Side-chain replacements in a nanobody modelled against a Bacillaceae mRNA interferase

A tyrosine on a β-strand of the target, an mRNA interferase from Bacillaceae, lies where the CDR1 and CDR3 loops of the starting nanobody meet. All structures here are computed, and every effect on binding comes from calculation rather than experiment.

Target sequence: MRIKRGNIHYVNFSSNRGSSIQRGVRPALILQCDAGNKHSTTTTVIPISSKQKGLPMHVRIDKSDCKMGELECTSYVFCEQIRVVNQDDVHSKICVVHKNVLERIHTALMIHLGFKKNKEKKEKLATV

Starting nanobody sequence: QVQLQESGGGLVQAGGSLRLSCAASGSISSIPHMGWYRQAPGKQRELLASISKNGIPMYADSVKDRFTISRDNAKNTVYLQINSLKPEDTAVYYCNSIARLGPDGYEIYWGQGTQVTVSS

A model of the two together, with the target as the first chain:
Amino acid sequence: MRIKRGNIHYVNFSSNRGSSIQRGVRPALILQCDAGNKHSTTTTVIPISSKQKGLPMHVRIDKSDCKMGELECTSYVFCEQIRVVNQDDVHSKICVVHKNVLERIHTALMIHLGFKKNKEKKEKLATV
Amino acid sequence: QVQLQESGGGLVQAGGSLRLSCAASGSISSIPHMGWYRQAPGKQRELLASISKNGIPMYADSVKDRFTISRDNAKNTVYLQINSLKPEDTAVYYCNSIARLGPDGYEIYWGQGTQVTVSS
């Protein structure tokens, strides 16, 4: 199975799938469960950036967080940018992350979706 | 700005081998990530193997142990050695190049493909 949860791939986020040149490609982490990956034409991904923006739903990943393959540099999973893509837009695998990265992403998504409060922001908002 | 040309395809008997080549030309400013795909009639394009700028390969489970990817950076060329060929390996084989244009921006360039036909 080519597309597995916890893999990082190059993903085409543009609508130029049939072109000999595809622009709008970024690294992204596959978050969809593997039952979904096996039985759907789509998958759910989170884009990755080399830029640190400091938001509470951003998960830092270092080279040591890859159990297979390699990242070029410290990267950040921008969980607020979670989205669905066609599996045909998922290209070469970059690396496979350790399970603890997926656990940190789960927490970041809970913050993004309002199921868990960001403790730092909660403390700031509570000052009177 | 990058052109890719595959070669080395052809007709081969089952159990045989071929070495596919993908030469890159044009505006090449850095060593790109390279990949090999195939597409059989009526099927979706399938990733077979990729190789990072540092020479780290990755393989699809379906071709692991039969296919080997390698690169020669001095020639801007990537190779796919395909062994123990079966009729189900019959397809057009494509290479691609994934070039970094900015901190988070990449582009994918595709070749025209080379036909591999495996007879029983």

Residues are numbered sequentially along each chain, not by an antibody scheme. The tyrosine is target Tyr10, and nanobody His33, Ile98 and Tyr106 rest against it. CDR3 also runs along the target from Ser20 to Pro27, while CDR2 meets target Glu70, Lys93 and Ile94. Each mutant carries one replacement and is compared with the parent sequence, meaning the best design up to that point.

1. Changing glutamate 107 to aspartate in CDR3 leaves computed binding about the same. The glutamate packs against target Arg23 and forms a salt bridge with it. Aspartate has the same charge but is one carbon shorter, and it makes no lasting contact with the target. The salt bridge therefore seems to contribute little, and the parent sequence is retained.

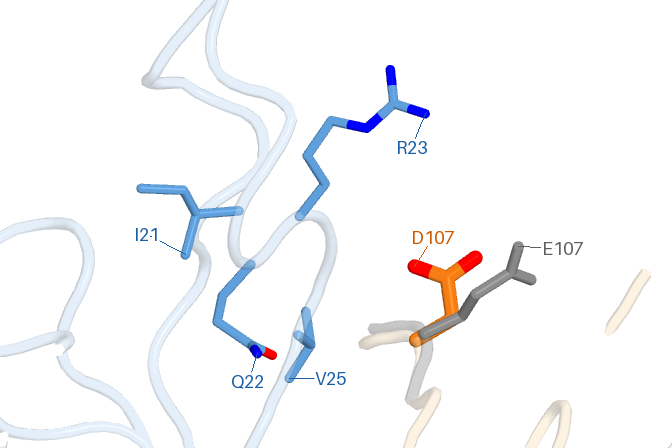
Glutamate 107 (gray) to aspartate (orange), with target Ile21, Gln22, Arg23 and Val25 in blue. Dashes in these pictures mark polar contacts in a single prediction; the description keeps to bonds found in a majority of the models.

2. The mutant with isoleucine 98 to leucine, in CDR3, underperforms in silico and is set aside. Both isomers pack on target Tyr10. Nearby, nanobody His33 stops packing on target Ser92 and gains a hydrogen bond to Tyr10, and nanobody Tyr37 bonds to the Ser92 backbone. These shifts do not clearly explain the decline, though the position of the side chain's branch may matter for the fit.

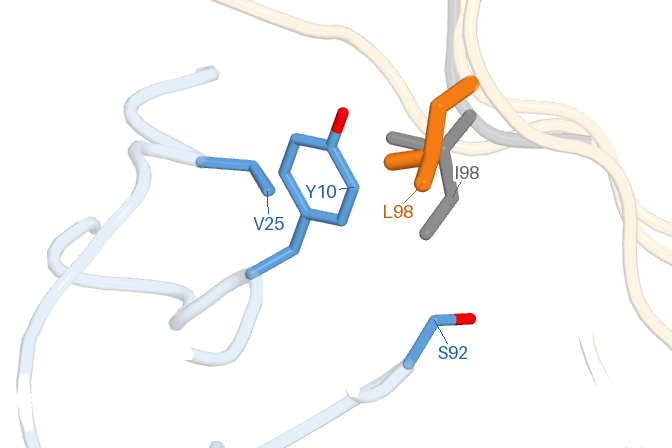
Isoleucine 98 to leucine, with target Tyr10, Val25 and Ser92.

3. Replacing glutamate 107 with asparagine has no clear effect on predicted binding. The neutral amide still lies against target Arg23 but cannot form the salt bridge. A negative charge appears unnecessary here, perhaps because water competes for the charged groups. The parent sequence keeps its glutamate.

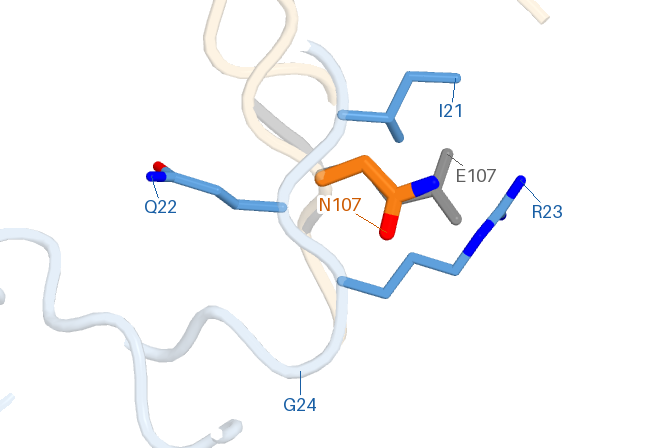
Glutamate 107 to asparagine, with target Ile21, Gln22, Arg23 and Gly24.

4. Tyrosine 106 to glycine, in CDR3, is predicted to weaken binding and is not kept. The tyrosine ring covers target Tyr10, Val25 and Pro27, while its backbone forms a hydrogen bond with that of Val25. Glycine preserves only the backbone bond. The likely cost is the uncovering of this largely nonpolar patch, possibly compounded by a more flexible loop.

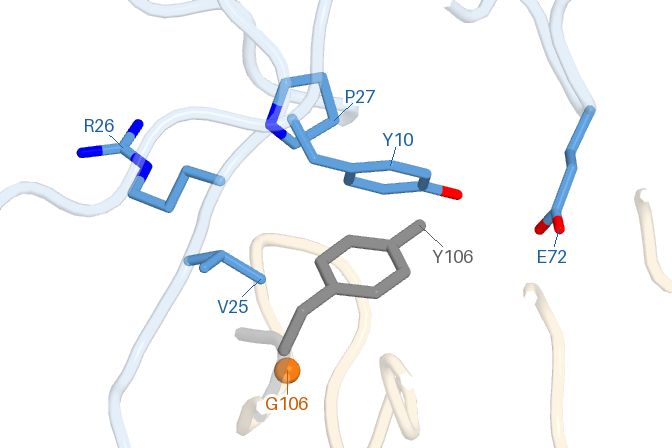
Tyrosine 106 to glycine, with target Tyr10, Val25, Arg26, Pro27 and Glu72.

5. With isoleucine 108 to asparagine in CDR3, the mutant performs much like the parent sequence in silico and does not replace it. Asparagine keeps the backbone hydrogen bond to target Gln22 and adds another bond to that residue, but gives up isoleucine's packing on target Val25 and His91. Nanobody Met58 also gains contact with target Met68 and Cys95. The gains and losses may roughly cancel.

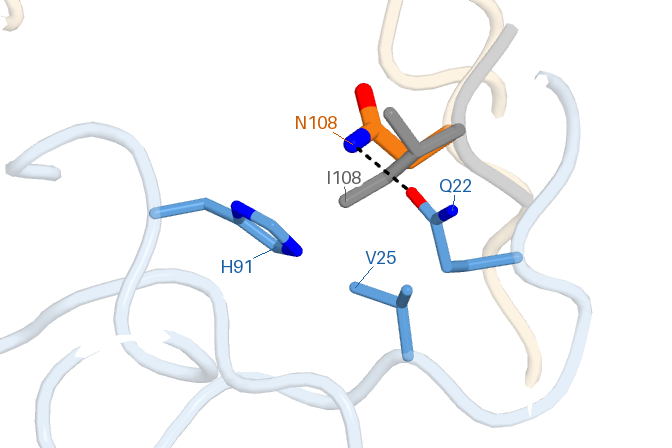
Isoleucine 108 to asparagine, with target Gln22, Val25 and His91.

6. Computed binding barely moves when CDR3 tyrosine 109 changes to glutamate. Either side chain packs on target Ile21, glutamate presumably through the carbons beneath its charged tip. Nanobody Glu107 now touches Ile21 as well, and Leu101 reaches target Arg23. An aromatic ring seems optional here, and the parent sequence stands.

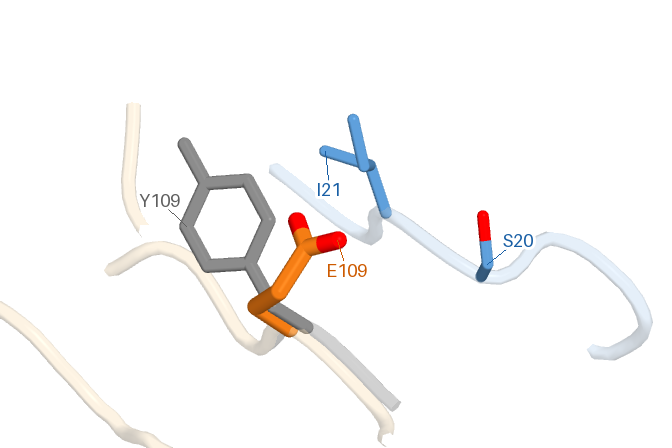
Tyrosine 109 to glutamate, with target Ser20 and Ile21.

7. Arginine 100 to lysine, also in CDR3, is predicted to be neutral for binding. Lysine takes over the salt bridge to target Glu72, and the other contacts are undisturbed. Either long, positively charged side chain evidently suits this acidic loop residue. Arginine stays.

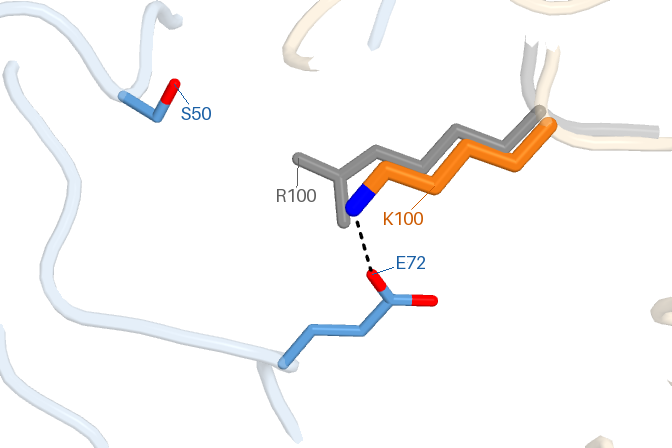
Arginine 100 to lysine, with target Ser50 and Glu72.

8. The glutamate 107 to histidine mutant is predicted to bind about as tightly as the parent sequence, which is retained. Histidine loses both the packing and the salt bridge with target Arg23 and finds no stable partner. Nanobody Pro103 also leaves target Lys51. Together with the aspartate and asparagine results, this suggests that the interface depends little on side chain 107.

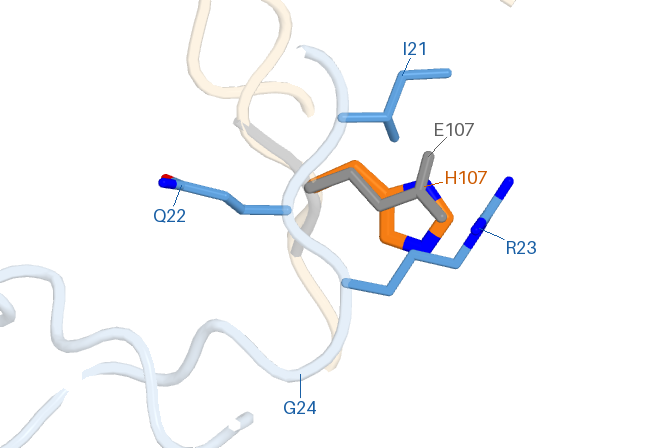
Glutamate 107 to histidine, with target Ile21, Gln22, Arg23 and Gly24.

9. Exchanging tyrosine 109 for leucine makes little difference in silico and is not carried forward. Leucine packs on target Ile21, and nanobody Leu101 and Glu107 gain the same contacts as in the glutamate mutant. Since aromatic, acidic and aliphatic residues fare alike, this contact is probably peripheral and unselective.

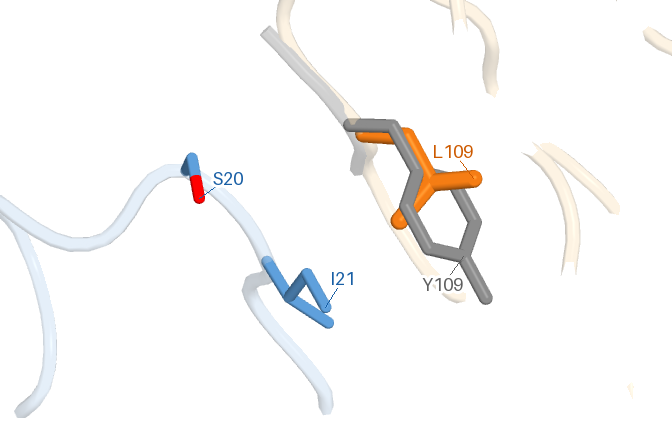
Tyrosine 109 to leucine, with target Ser20 and Ile21.

10. Isoleucine 108 to methionine is predicted to strengthen binding, and this mutant becomes the parent sequence. Methionine keeps the backbone bond to target Gln22 and the packing on Val25 and His91, and it now lies against Gln22 too. In the nanobody framework, Tyr37 gains a hydrogen bond to target His91. The longer, flexible side chain plausibly fills the space better, adding contact without the sacrifice that asparagine makes.

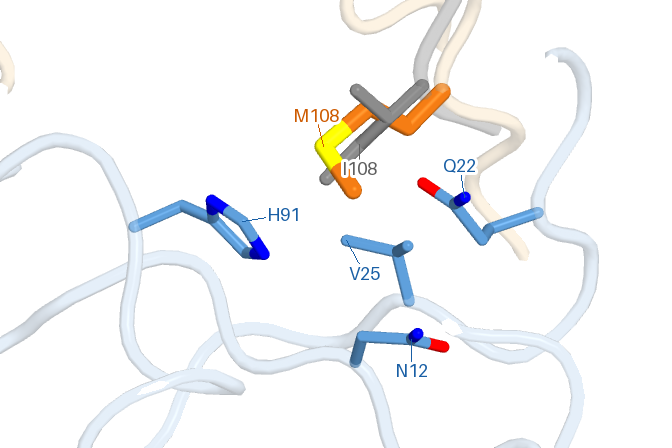
Isoleucine 108 to methionine, with target Asn12, Gln22, Val25 and His91.

11. Changing glycine 105 to leucine in CDR3 leaves predicted binding essentially level. Glycine only grazes target Val25, and leucine makes no persistent contact, so its bulk probably points away from the target. Elsewhere, nanobody His33 trades its contacts with target Ser92 for a hydrogen bond to Tyr10 and packing on Ile94, with no evident net benefit. Glycine is kept.

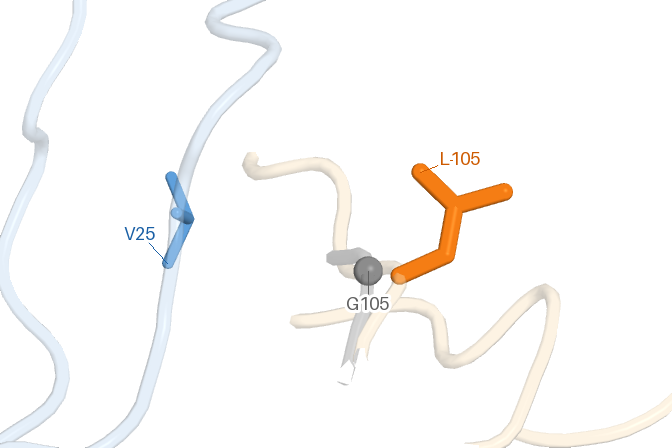
Glycine 105 to leucine, with target Val25.

12. Computed binding goes down with isoleucine 98 to methionine, so the parent sequence is unchanged. Methionine still packs on target Tyr10, but nanobody Tyr37 loses its bond to target His91. Nanobody His33 also leaves target Ser92, although that shift is tolerated in mutant 11. Because leucine also falls short, the compact, β-branched shape of isoleucine may be what fits beside Tyr10.

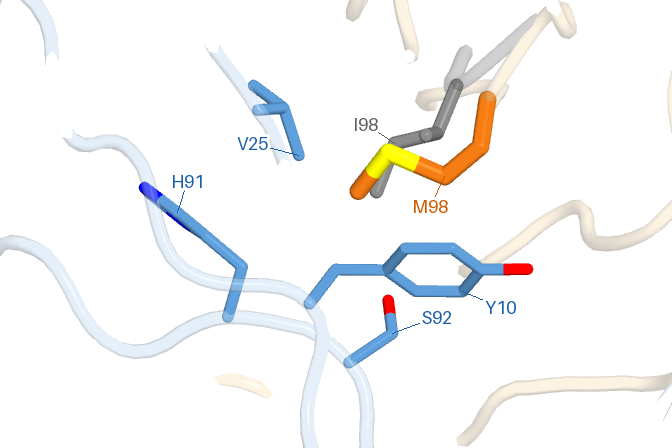
Isoleucine 98 to methionine, with target Tyr10, Val25, His91 and Ser92.

13. The mutant with methionine 58 to phenylalanine, in CDR2, outperforms the parent sequence in silico and takes its place. Methionine packs only on target Lys93 in the outgoing parent, whereas the ring reaches target Met1, Met68, Gly69, Lys93, Ile94 and Cys95. A broad, rigid aromatic group probably covers this mostly nonpolar surface more completely. Nanobody His33 again moves from target Ser92 toward Tyr10 and Ile94, Pro32 meets target Glu72, and Leu47 loses contact with Ser92.

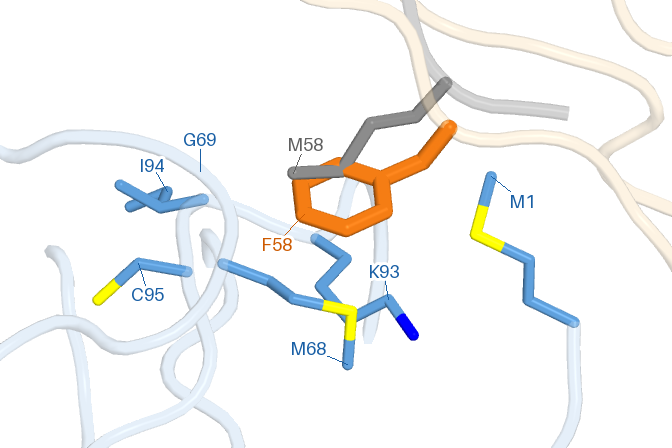
Methionine 58 to phenylalanine, with target Met1, Met68, Gly69, Lys93, Ile94 and Cys95.

14. Tyrosine 106 to phenylalanine has little effect on computed binding and is not adopted. Removing the hydroxyl preserves the packing on target Tyr10, Val25 and Pro27 and the backbone bond to Val25, though nanobody Pro103 loses its backbone bond to target Ser50. Set against the glycine result, this points to the ring as the useful part of the side chain.

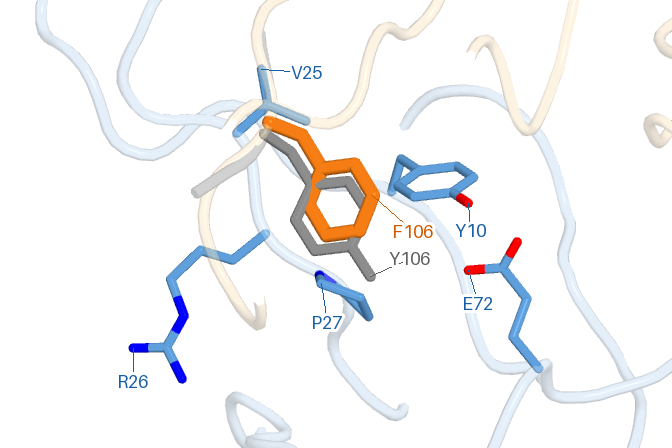
Tyrosine 106 to phenylalanine, with target Tyr10, Val25, Arg26, Pro27 and Glu72.

15. Proline 32 to alanine, in CDR1, yields a mutant on a par with the parent sequence in silico. Proline packs on target Glu72, while the smaller alanine merely brushes Glu72 and Tyr10. Nanobody His33 loses contact with target Ile94, and Pro103 regains target Lys51. Neither proline's packing nor its rigidity appears critical, but with no gain from alanine, it remains.

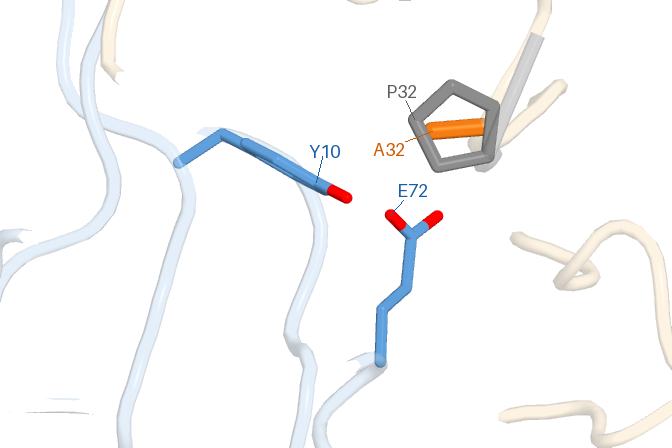
Proline 32 to alanine, with target Tyr10 and Glu72.

16. Predicted binding holds steady when CDR1 serine 30 changes to tyrosine. Serine scarcely reaches target Glu72, whereas tyrosine packs against it and forms a hydrogen bond. At the same time, nanobody Lys53 loses its salt bridge to Glu72. One partner for the carboxylate seems simply to displace another, and the parent sequence is retained.

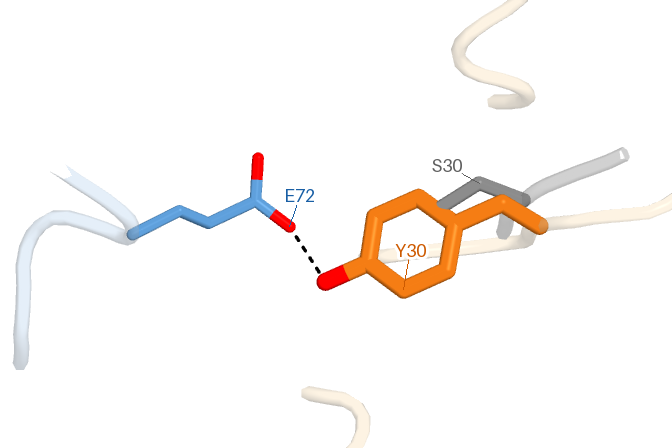
Serine 30 to tyrosine, with target Glu72.

17. Tyrosine 106 to tryptophan is predicted neither to strengthen nor to weaken binding appreciably. The larger ring keeps tyrosine's contacts and extends to target Arg26, but nanobody Pro32 and His33 lose their packing on target Glu72 and Ile94, respectively. The patch appears to accept any of the aromatic residues tried without rewarding extra size. Tyrosine stays.

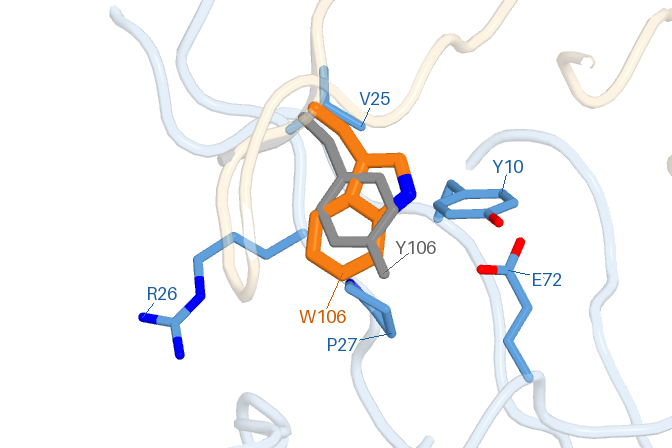
Tyrosine 106 to tryptophan, with target Tyr10, Val25, Arg26, Pro27 and Glu72.

18. With serine 52 to arginine in CDR2, the nanobody is predicted to bind far more weakly, and the replacement is discarded. Serine lightly touches target Glu70. Arginine forms no salt bridge with that acid and instead bonds to the backbone of target Ile94. Nanobody His33 and Asn54 lose their hydrogen bonds to target Tyr10 and Glu70, respectively, and Lys53 loses its salt bridge to target Glu72. The long side chain probably crowds a tight space and pushes its neighbors out of position.

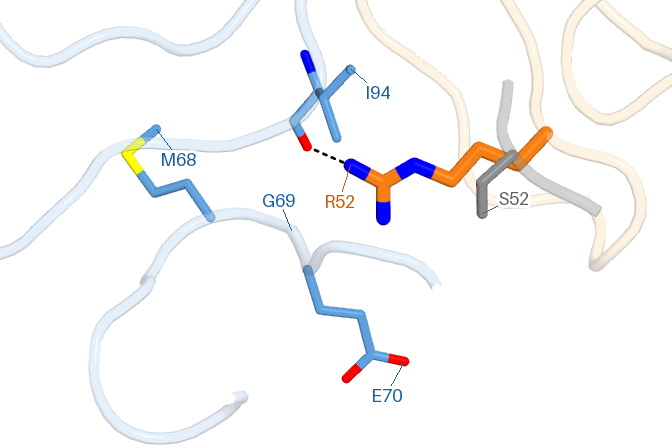
Serine 52 to arginine, with target Met68, Gly69, Glu70 and Ile94.

The best design overall is mutant 13, which combines isoleucine 108 to methionine with methionine 58 to phenylalanine. It far outperforms the starting nanobody in silico, and its interface is modelled with confidence.

Final nanobody sequence: QVQLQESGGGLVQAGGSLRLSCAASGSISSIPHMGWYRQAPGKQRELLASISKNGIPFYADSVKDRFTISRDNAKNTVYLQINSLKPEDTAVYYCNSIARLGPDGYEMYWGQGTQVTVSS

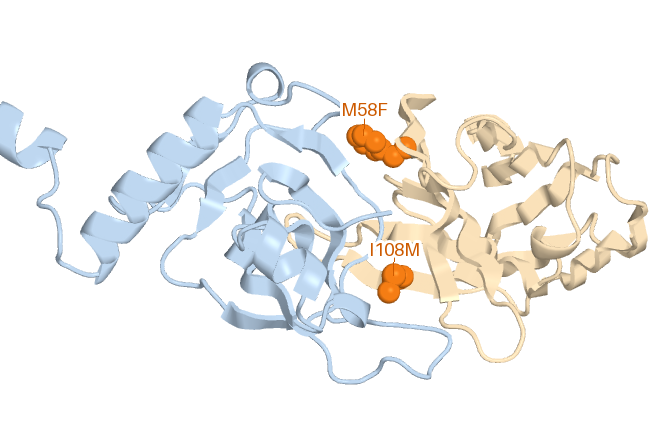
The final complex, with the target in pale blue, the nanobody in pale orange and the side chains that differ from the start as orange spheres.

For this target, the predictions favor well-fitted nonpolar packing. Nanobody position 58 does better with phenylalanine than methionine on the surface around target Met68, Ile94 and Cys95, and position 108 does best with methionine among target Gln22, Val25 and His91. Beside target Tyr10, the models prefer isoleucine at 98 and an aromatic ring at 106, which also covers Val25 and Pro27.

Around this packing, the modelled interface includes backbone bonds from nanobody residues 106, 108 and 110 to target Val25, Gln22 and Ser20. Nanobody Asp104 bonds to target Ser49 and Ser50, Asn54 bonds to target Glu70, and Lys53 and Arg100 pair with target Glu72. Of these polar side chains only Arg100 is varied, and lysine serves equally well. Positions 30, 32, 105, 107 and 109 tolerate the replacements tried but show no predicted gain. The calculations argue against removing the ring at 106, against leucine or methionine at 98, and most strongly against arginine at 52, where a small side chain seems to suit the space.